Researcher: The binder covers a mostly helical surface, rich in methionine, leucine and isoleucine, with adjoining loops and several acidic side chains. It belongs to a phosphopantetheine attachment site protein from Alteromonadales, possibly a single domain of it.

The target sequence is MNLEIQLKTILKNVLNQNTNHFTLQSPLLGEYAELDSMGIMSLLMQIESDLKIDINAINLTAETFETFGSLLQNIQFSLSHIDSAA

The starting minibinder, 71 residues long, is SSKSKAEEIEEEIEAFEKEQAEAMKILEKLIAKADKEGDDEAKERLRILFAAALSITGELLERKIERILSS

Computed backbone of the complex, before any changes:
């Protein structure tokens, strides 16, 4: 399972555009009109559903969504600690 | 170039409120669907996710306003 590829796919669906070129520094929040309240909600729903993450384990702040890298890191952190939260 | 800071802030707030109203209509439909299916867990999850989305986009609005006031 490649989390980076999975997240790019989810973002492709939410942003309605190709995300293959995203890097850790690629901006997200404030960069795309599609990433408004419903876009963020759709993104969170797909993260929870496709990546099997409890959304409560993610730090849900604007900082988390600033870049592709910040979002990926928060998801990776959540996955690495899932056994300790059970 | 003649737009005042107050006018810029009002435009940002209006755009945010319009987007929020559209999002709320969609949320109400999703909650109604979950309610009809008797899925209480889905209803609670939708409320939590929407609250999080509002908090995040609210922070973005605050940053935009601060930028305007500081310019």
């Amino acid at each position: 399972m490649n989390l980076e590829i999975q997240l790019k796919t989810i973002l492709k669906n939410v942003l309605n555009q190709n995300t293959n070129h995203f890097t850790l520094q690629s901006p997200l929040l404030g960069e795309y009109a599609e990433l408004d309240s419903m876009g963020i909600m759709s993104l969170l729903m797909q993260i929870e559903s496709d990546l099997k993450i409890d959304i409560n384990a993610i730090n849900l702040t604007a900082e988390t969504f600033e870049t592709f890298g910040s979002l990926l890191q928060n998801i990776q952190f959540s996955l690495s600690h899932i056994d300790s939260a059970a | 170039s003649s737009k005042s800071k107050a006018e810029e802030i009002e435009e940002e707030i209006e755009a945010f409120e319009k987007e929020q109203a559209e999002a709320m209509k969609i949320l109400e439909k999703l909650i109604a669907k979950a309610d009809k299916e008797g899925d209480d867990e889905a209803k609670e999850r939708l409320r939590i996710l929407f609250a999080a989305a509002l908090s995040i986009t609210g922070e973005l609005l605050e940053r935009k306003i601060e930028r305007i006031l500081s310019s």

How do they meet?

Modeller: Every structure and outcome here is computed, and none rests on a binding measurement. The binder's first helix lies against target Asp36, Ser37, Met38 and Met41. Its second crosses target Ile40, Met41, Leu44 and Met45, reaches the loops, and forms salt bridges with target Glu48 and Glu66. Each candidate is made from the template, meaning the best design so far, and compared with it.

Researcher: What does the binder substitution Ala53→Thr do?

Modeller: It is strongly disfavored by the calculation. Threonine touches target Ser37, Ile40 and Met41 from the second helix, as alanine does, but binder Glu19 loses a hydrogen bond to Ser37 and binder Leu46 leaves Met41. The branched side chain may wedge the surfaces apart.

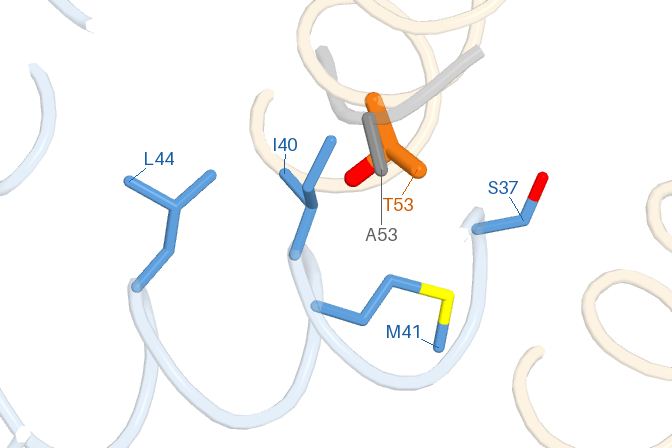
Ala53→Thr beside target Ser37, Ile40 and Met41, with the old side chain gray, the new one orange and target residues blue. The close-ups each come from a single predicted structure, whose polar contacts are dashed; the text counts only contacts that most of the models share.

Researcher: And Glu19→Met/Ile56→Met?

Modeller: Predicted binding is much weaker, and the binder cannot be placed reliably. In the template, Glu19 hydrogen-bonds to target Ser37, while Ile56 nestles among target Leu29, Ile40, Leu60, Thr61, Ala62 and Phe65. Either substitution could be responsible.

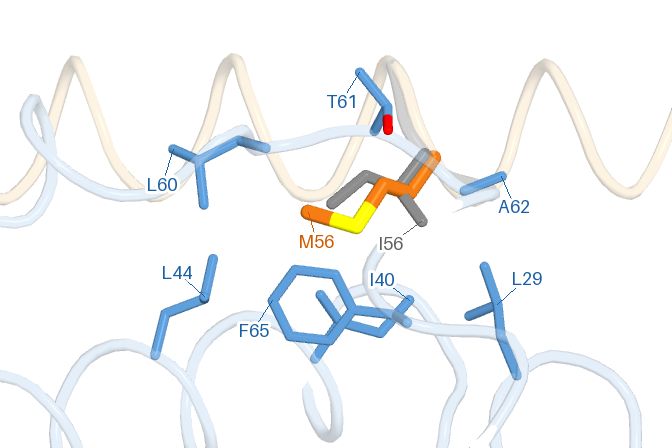
Ile56→Met among target Leu29, Ile40, Leu60 and Phe65.

Researcher: What about Ile56→Leu alone?

Modeller: The calculation strongly disfavors it. Leucine keeps most of isoleucine's neighbors but loses target Leu60, and binder Leu46 parts from target Met41. Since these side chains are isomers, the pocket appears to select for shape as well as hydrophobicity.

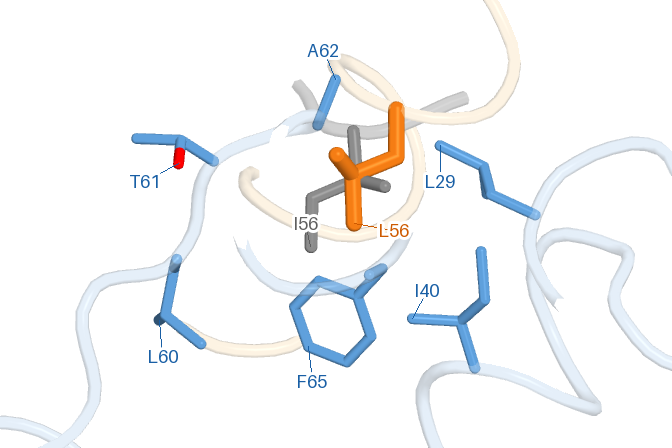
Ile56→Leu with target Leu29, Ile40, Leu60 and Phe65.

Researcher: How does Glu19→Ser/Ala23→Ser fare in the first helix?

Modeller: Predicted binding is essentially unchanged, so the template stays. Ser19 trades glutamate's hydrogen bonds to target Ser37 for one to target Asp36, removing a close pairing of negative charges. Ser23 still touches target Met38. Binder Gln20 now bonds to Ser37 and binder Phe50 reaches Met38, so gains may offset losses.

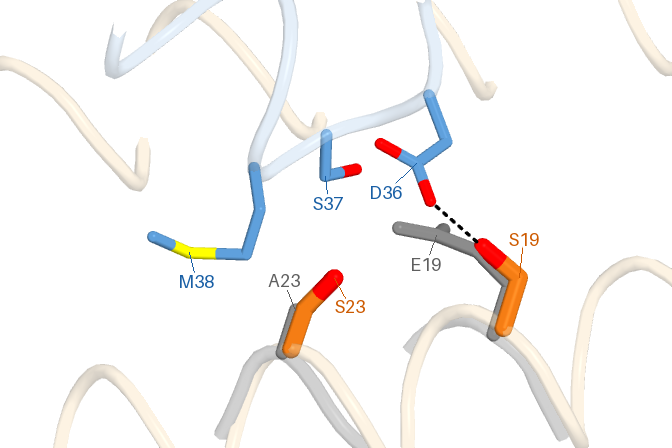
Glu19→Ser/Ala23→Ser near target Asp36, Ser37 and Met38.

Researcher: And Glu19→Ser/Ile48→Val?

Modeller: This candidate is disfavored by the calculation. Ser19 hydrogen-bonds to target Asp36 and the Ser37 backbone, and Val48 grazes target Asn56, where isoleucine has no lasting contact. Binder Glu22, however, comes close to the like-charged Asp36, and binder Leu46 loses target Met41. Those shifts may contribute, though neither substitution is isolated.

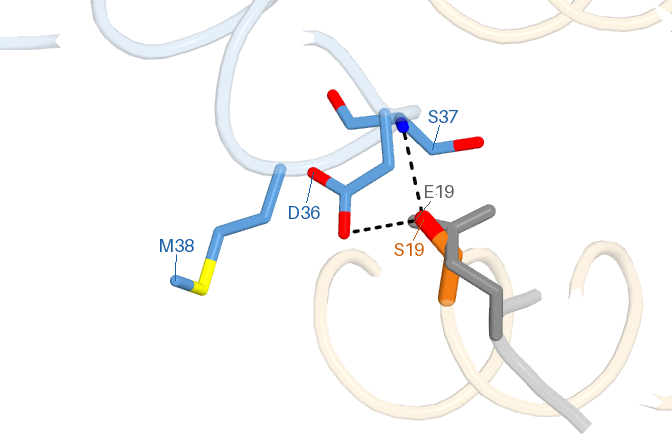
Glu19→Ser beside target Asp36, Ser37 and Met38.

Researcher: What happens with Arg63→Gly?

Modeller: Predicted binding is weaker. Arginine, late in the second helix, forms a salt bridge with target Glu66, whereas glycine has no stable partner. Losing that charge pair is the likely cost, and glycine may also loosen the helix.

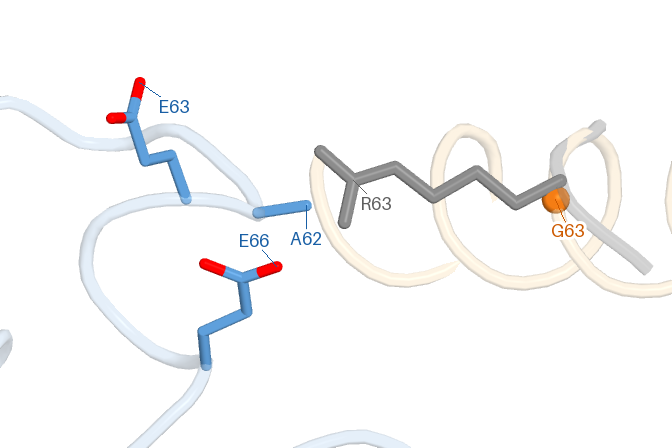
Arg63→Gly near target Ala62, Glu63 and Glu66.

Researcher: And Ala53→Gly?

Modeller: The calculation disfavors it. Without alanine's methyl group, the position only brushes target Ser37 and Ile40 and loses target Met41. Binder Glu19 also releases Ser37, although binder Gln20 gains a hydrogen bond there. Taken with threonine, this suggests a space about the size of a methyl group.

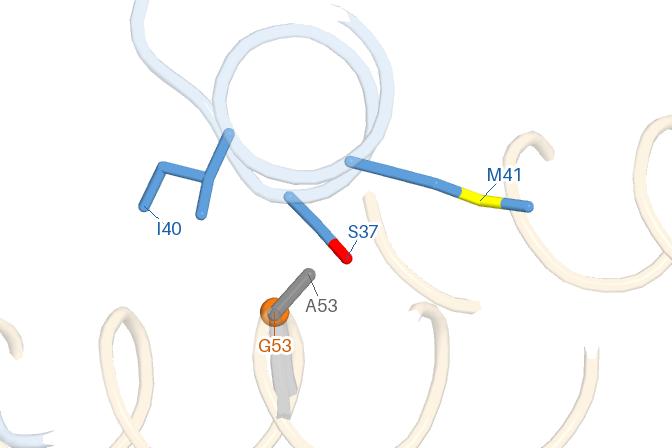
Ala53→Gly facing target Ser37, Ile40 and Met41.

Researcher: What comes of Glu19→Gly/Arg45→Tyr?

Modeller: Binding is predicted to weaken. Gly19 lacks glutamate's hydrogen bonds to target Ser37. Tyr45 touches target Ile55 and hydrogen-bonds to target Glu48, but cannot supply arginine's salt bridge. Binder Glu22 also nears the negative target Asp36, so several changes could share the cost.

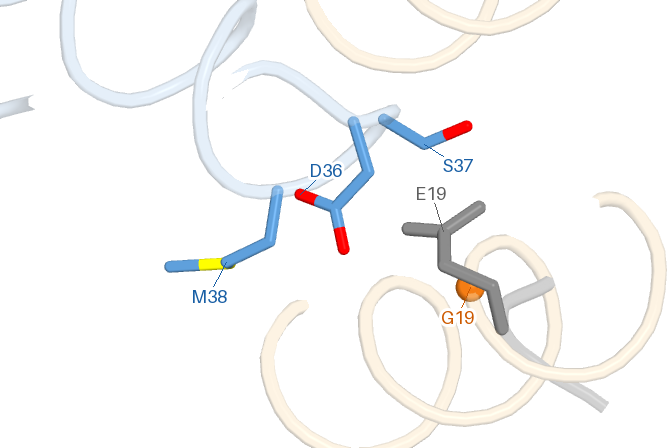
Glu19→Gly near target Asp36, Ser37 and Met38.

Researcher: How about Gln20→Asp/Leu60→Pro?

Modeller: It is heavily disfavored by the calculation, which finds no dependable bound arrangement. In the template, binder Gln20 has no steady partner, while binder Leu60 covers target Leu29 and Gly30. Proline could disrupt the second helix, and aspartate adds negative charge against an acidic target, but their effects cannot be separated.

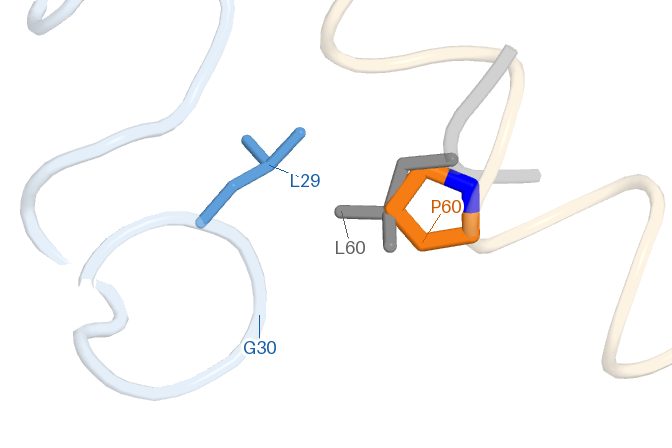
Binder Leu60→Pro beside target Leu29 and Gly30.

Researcher: And Leu49→Asn/Ser55→Arg?

Modeller: Predicted binding is stronger, and this candidate becomes the template. Leu49 lies against target Met41, Leu44, Met45 and Ile55; asparagine keeps Leu44 and Met45 and adds a hydrogen bond to target Glu48. Binder Ser55 has no lasting contact, but the longer arginine hydrogen-bonds to the backbone of target Leu60. Polar bonds bordering the hydrophobic patch plausibly help, though the credit belongs to the pair.

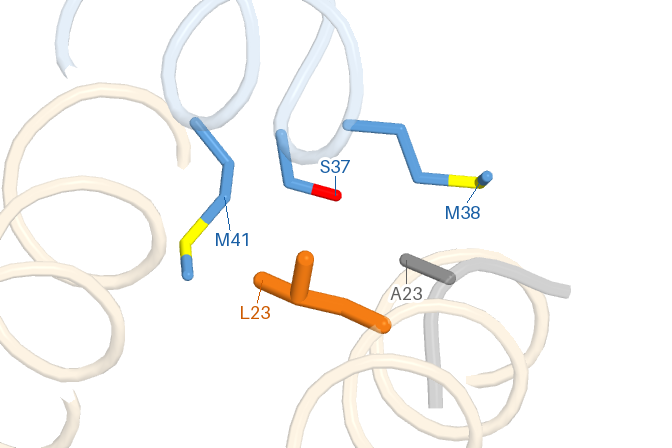
Ala23→Leu with target Ser37, Met38 and Met41.

Researcher: Before building on that pair, take the candidate that precedes it: how does Ala23→Leu compare with the starting design?

Modeller: It is disfavored by the calculation and is not carried forward. Alanine touches target Met38, and leucine extends to target Ser37 and Met41 as well. Binder Leu46 and Phe50 both lose Met41, however, suggesting that added bulk on the first helix displaces packing by the second. The template therefore keeps Ala23 and takes only Leu49→Asn/Ser55→Arg.

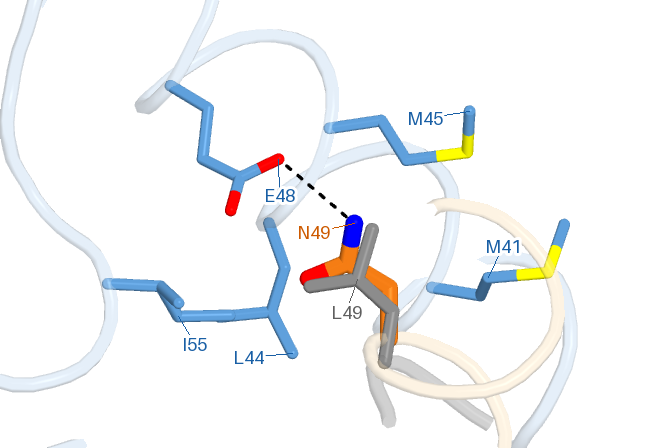
Leu49→Asn among target Met41, Leu44, Met45, Glu48 and Ile55.

Researcher: On that template, what does Arg45→His do?

Modeller: Predicted binding is far weaker. Arginine only grazes target Glu48 in this template, and histidine does the same, so the contacts do not explain the drop. Loss of positive charge near an acidic surface is one possibility.

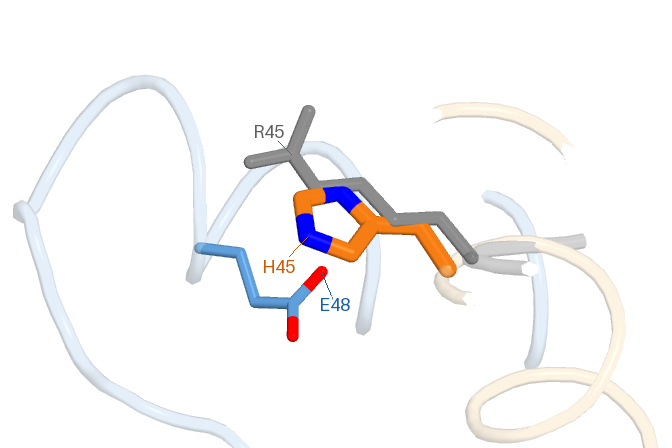
Arg45→His opposite target Glu48.

Researcher: And Ala53→Tyr/Leu60→Ile?

Modeller: The calculation strongly disfavors the pair and gives no trustworthy placement. Tyrosine probably cannot fit where alanine meets target Ser37, Ile40 and Met41. Isoleucine might also disturb the contact that binder Leu60 makes with target Leu29 and Gly30.

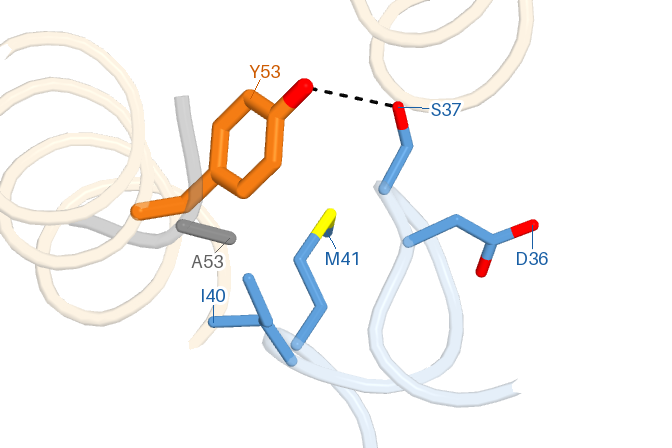
Ala53→Tyr with target Asp36, Ser37, Ile40 and Met41.

Researcher: What about Glu19→Ser/Asn49→His?

Modeller: Modelled binding is weaker. His49 keeps the hydrogen bond to target Glu48 and reaches target Ile55, but leaves target Leu44. Ser19 bonds to target Asp36 and the Ser37 backbone, giving up the bond to that serine's side chain, and binder Ala53 loses Ser37. No single cause stands out among these exchanges.

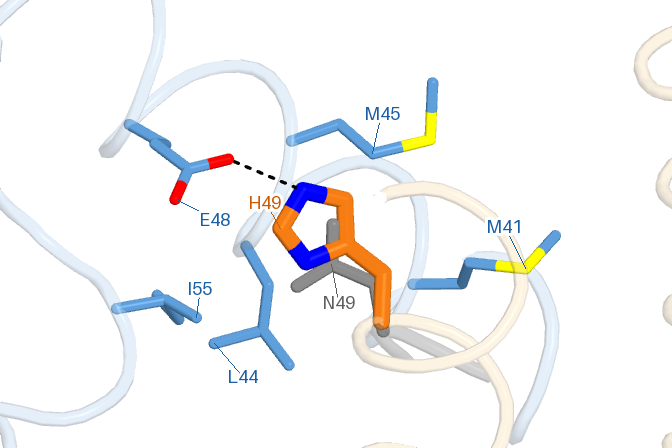
Asn49→His near target Leu44, Met45, Glu48 and Ile55.

Researcher: How does Ala53→Lys/Leu54→Ile fare?

Modeller: It is strongly disfavored by the calculation, leaving the complex uncertain. Binder Leu54 only skims target Ser37, whereas Ala53 sits against target Ser37, Ile40 and Met41. Burying a long, charged lysine there seems the likelier problem, although it is not isolated.

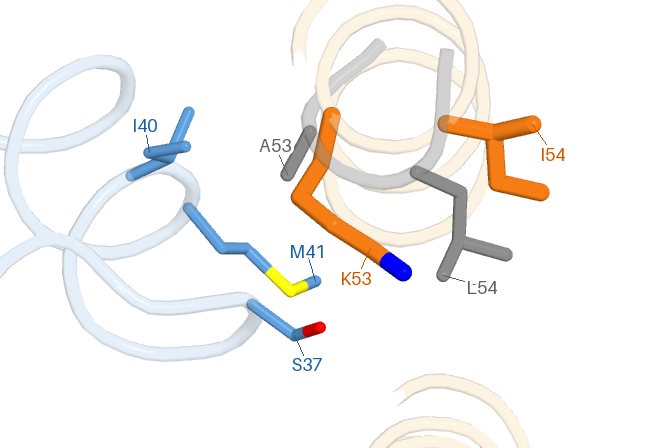
Ala53→Lys/Leu54→Ile beside target Ser37, Ile40 and Met41.

Researcher: And Ile26→Glu/Phe50→Val?

Modeller: Predicted binding is much weaker. Glu26 touches target Met38 as isoleucine does, but brings a charge to it. Phe50 spans target Met38 and Met41 in this template, while the smaller valine reaches only Met41. Binder Ala23 also loses Met38, and binder Leu30 replaces Asn49 against target Met45. Poorer cover of Met38 and the extra negative charge may both matter.

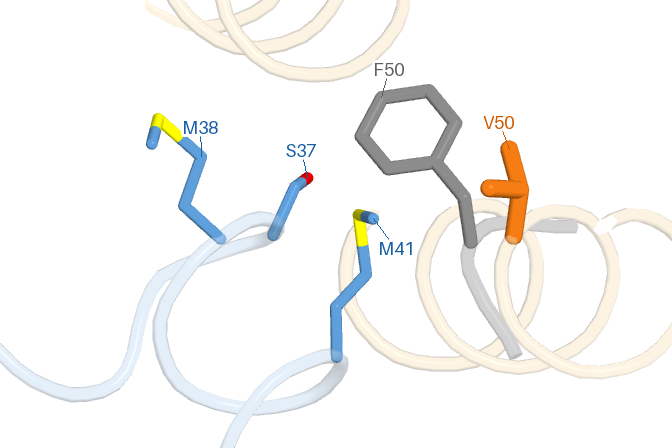
Phe50→Val near target Ser37, Met38 and Met41.

Researcher: What follows from Asn49→His/Phe50→Tyr?

Modeller: The calculation disfavors it. His49 retains asparagine's partners and adds target Ile55. Tyr50 keeps target Met41 but loses Met38, and binder Glu19 loses a hydrogen bond to target Ser37. The added hydroxyl may suit the methionines poorly, but histidine appears in both disfavored pairs at position 49 and could contribute.

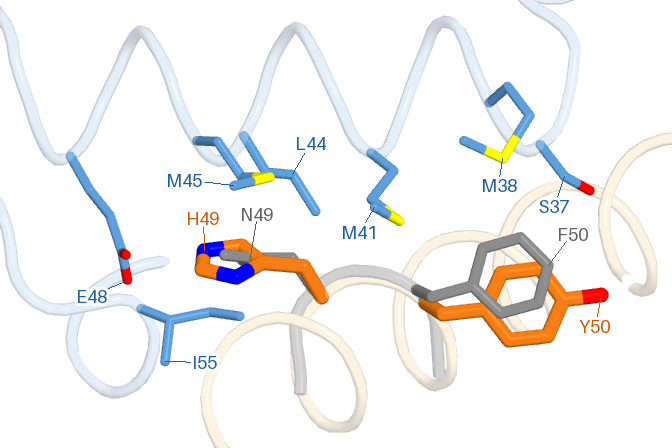
Asn49→His/Phe50→Tyr with target Met38, Met41, Leu44, Met45, Glu48 and Ile55.

Researcher: And Ile26→Gln alone?

Modeller: It is favored by the calculation and joins the template. Glutamine rests against target Met38 just as isoleucine does, so the contacts offer no explanation. Perhaps a neutral polar tip suits a partly exposed position while the methylene groups maintain the packing.

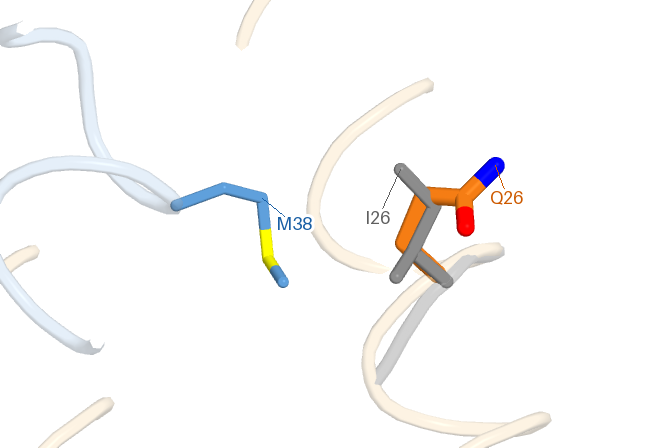
Ile26→Gln beside target Met38.

Researcher: What does Glu19→Asp/Thr57→Ile do?

Modeller: Predicted binding is stronger, and both substitutions are carried forward. In this template Glu19 lacks its hydrogen bonds to target Ser37; the shorter aspartate bonds to both its backbone and side chain, though it remains near the negative target Asp36. Ile57 gives up threonine's hydrogen bond to Ser37 and packs against target Asp36, Ser37 and Ile40, while binder Ala53 loses Ser37 and binder Ile56 loses Ile40. The pair may divide the polar and nonpolar work more effectively, but neither can be credited alone.

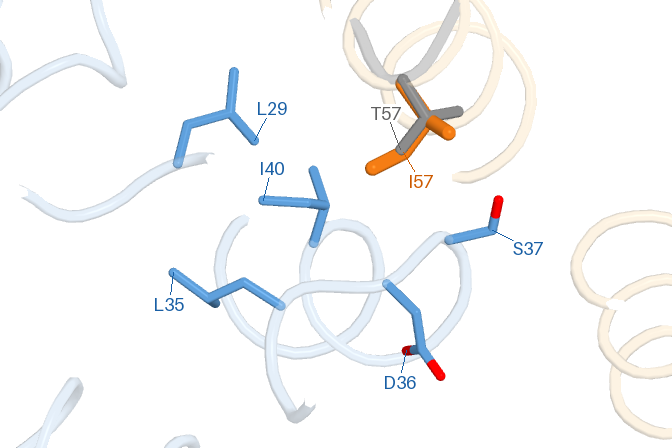
Thr57→Ile among target Leu29, Leu35, Asp36, Ser37 and Ile40.

Researcher: Which design is best overall?

Modeller: The one carrying Glu19→Asp/Ile26→Gln/Leu49→Asn/Ser55→Arg/Thr57→Ile. Its predicted binding is far stronger than that of the start, and its interface is modelled with confidence.

Its sequence is SSKSKAEEIEEEIEAFEKDQAEAMKQLEKLIAKADKEGDDEAKERLRINFAAALRIIGELLERKIERILSS

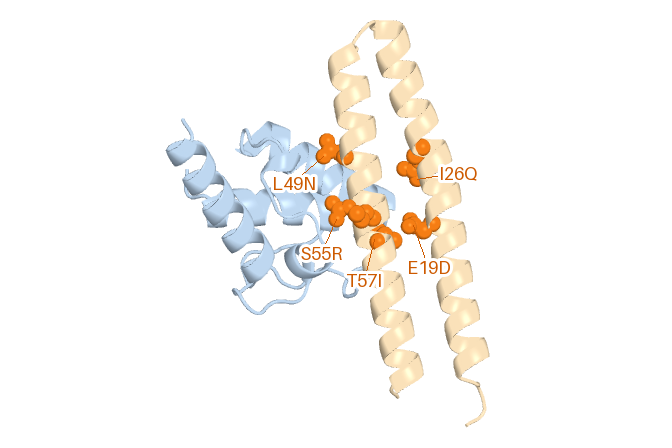
The whole final complex, with the target pale blue, the binder pale orange and side chains that differ from the start as orange spheres.

Researcher: So what does this target want from a binder?

Modeller: The predictions favor a closely fitted nonpolar center. That means alanine at binder position 53 against target Ile40 and Met41, and isoleucine at 56 among target Leu29, Leu60 and Phe65. Binder Ala23, Leu46 and Phe50 cover the methionines, with neutral Gln26 alongside, while binder Ile57 meets target Ile40 and binder Leu60 covers the loop at target Leu29.

Around that center they favor polar partners: binder Asp19 for target Ser37, binder Asn49 for target Glu48, binder Arg55 for the backbone of target Leu60, and binder Arg45 and Arg63 for target Glu48 and Glu66. Asp19 with Ile57, and Asn49 with Arg55, are supported only as pairs.

They argue against enlarging or shrinking binder Ala53, reshaping Ile56, adding bulk at Ala23, or removing Arg45 or Arg63. With less certainty, because the evidence comes from paired substitutions, they also discourage proline in the second helix, an acid at position 26 and replacement of Phe50.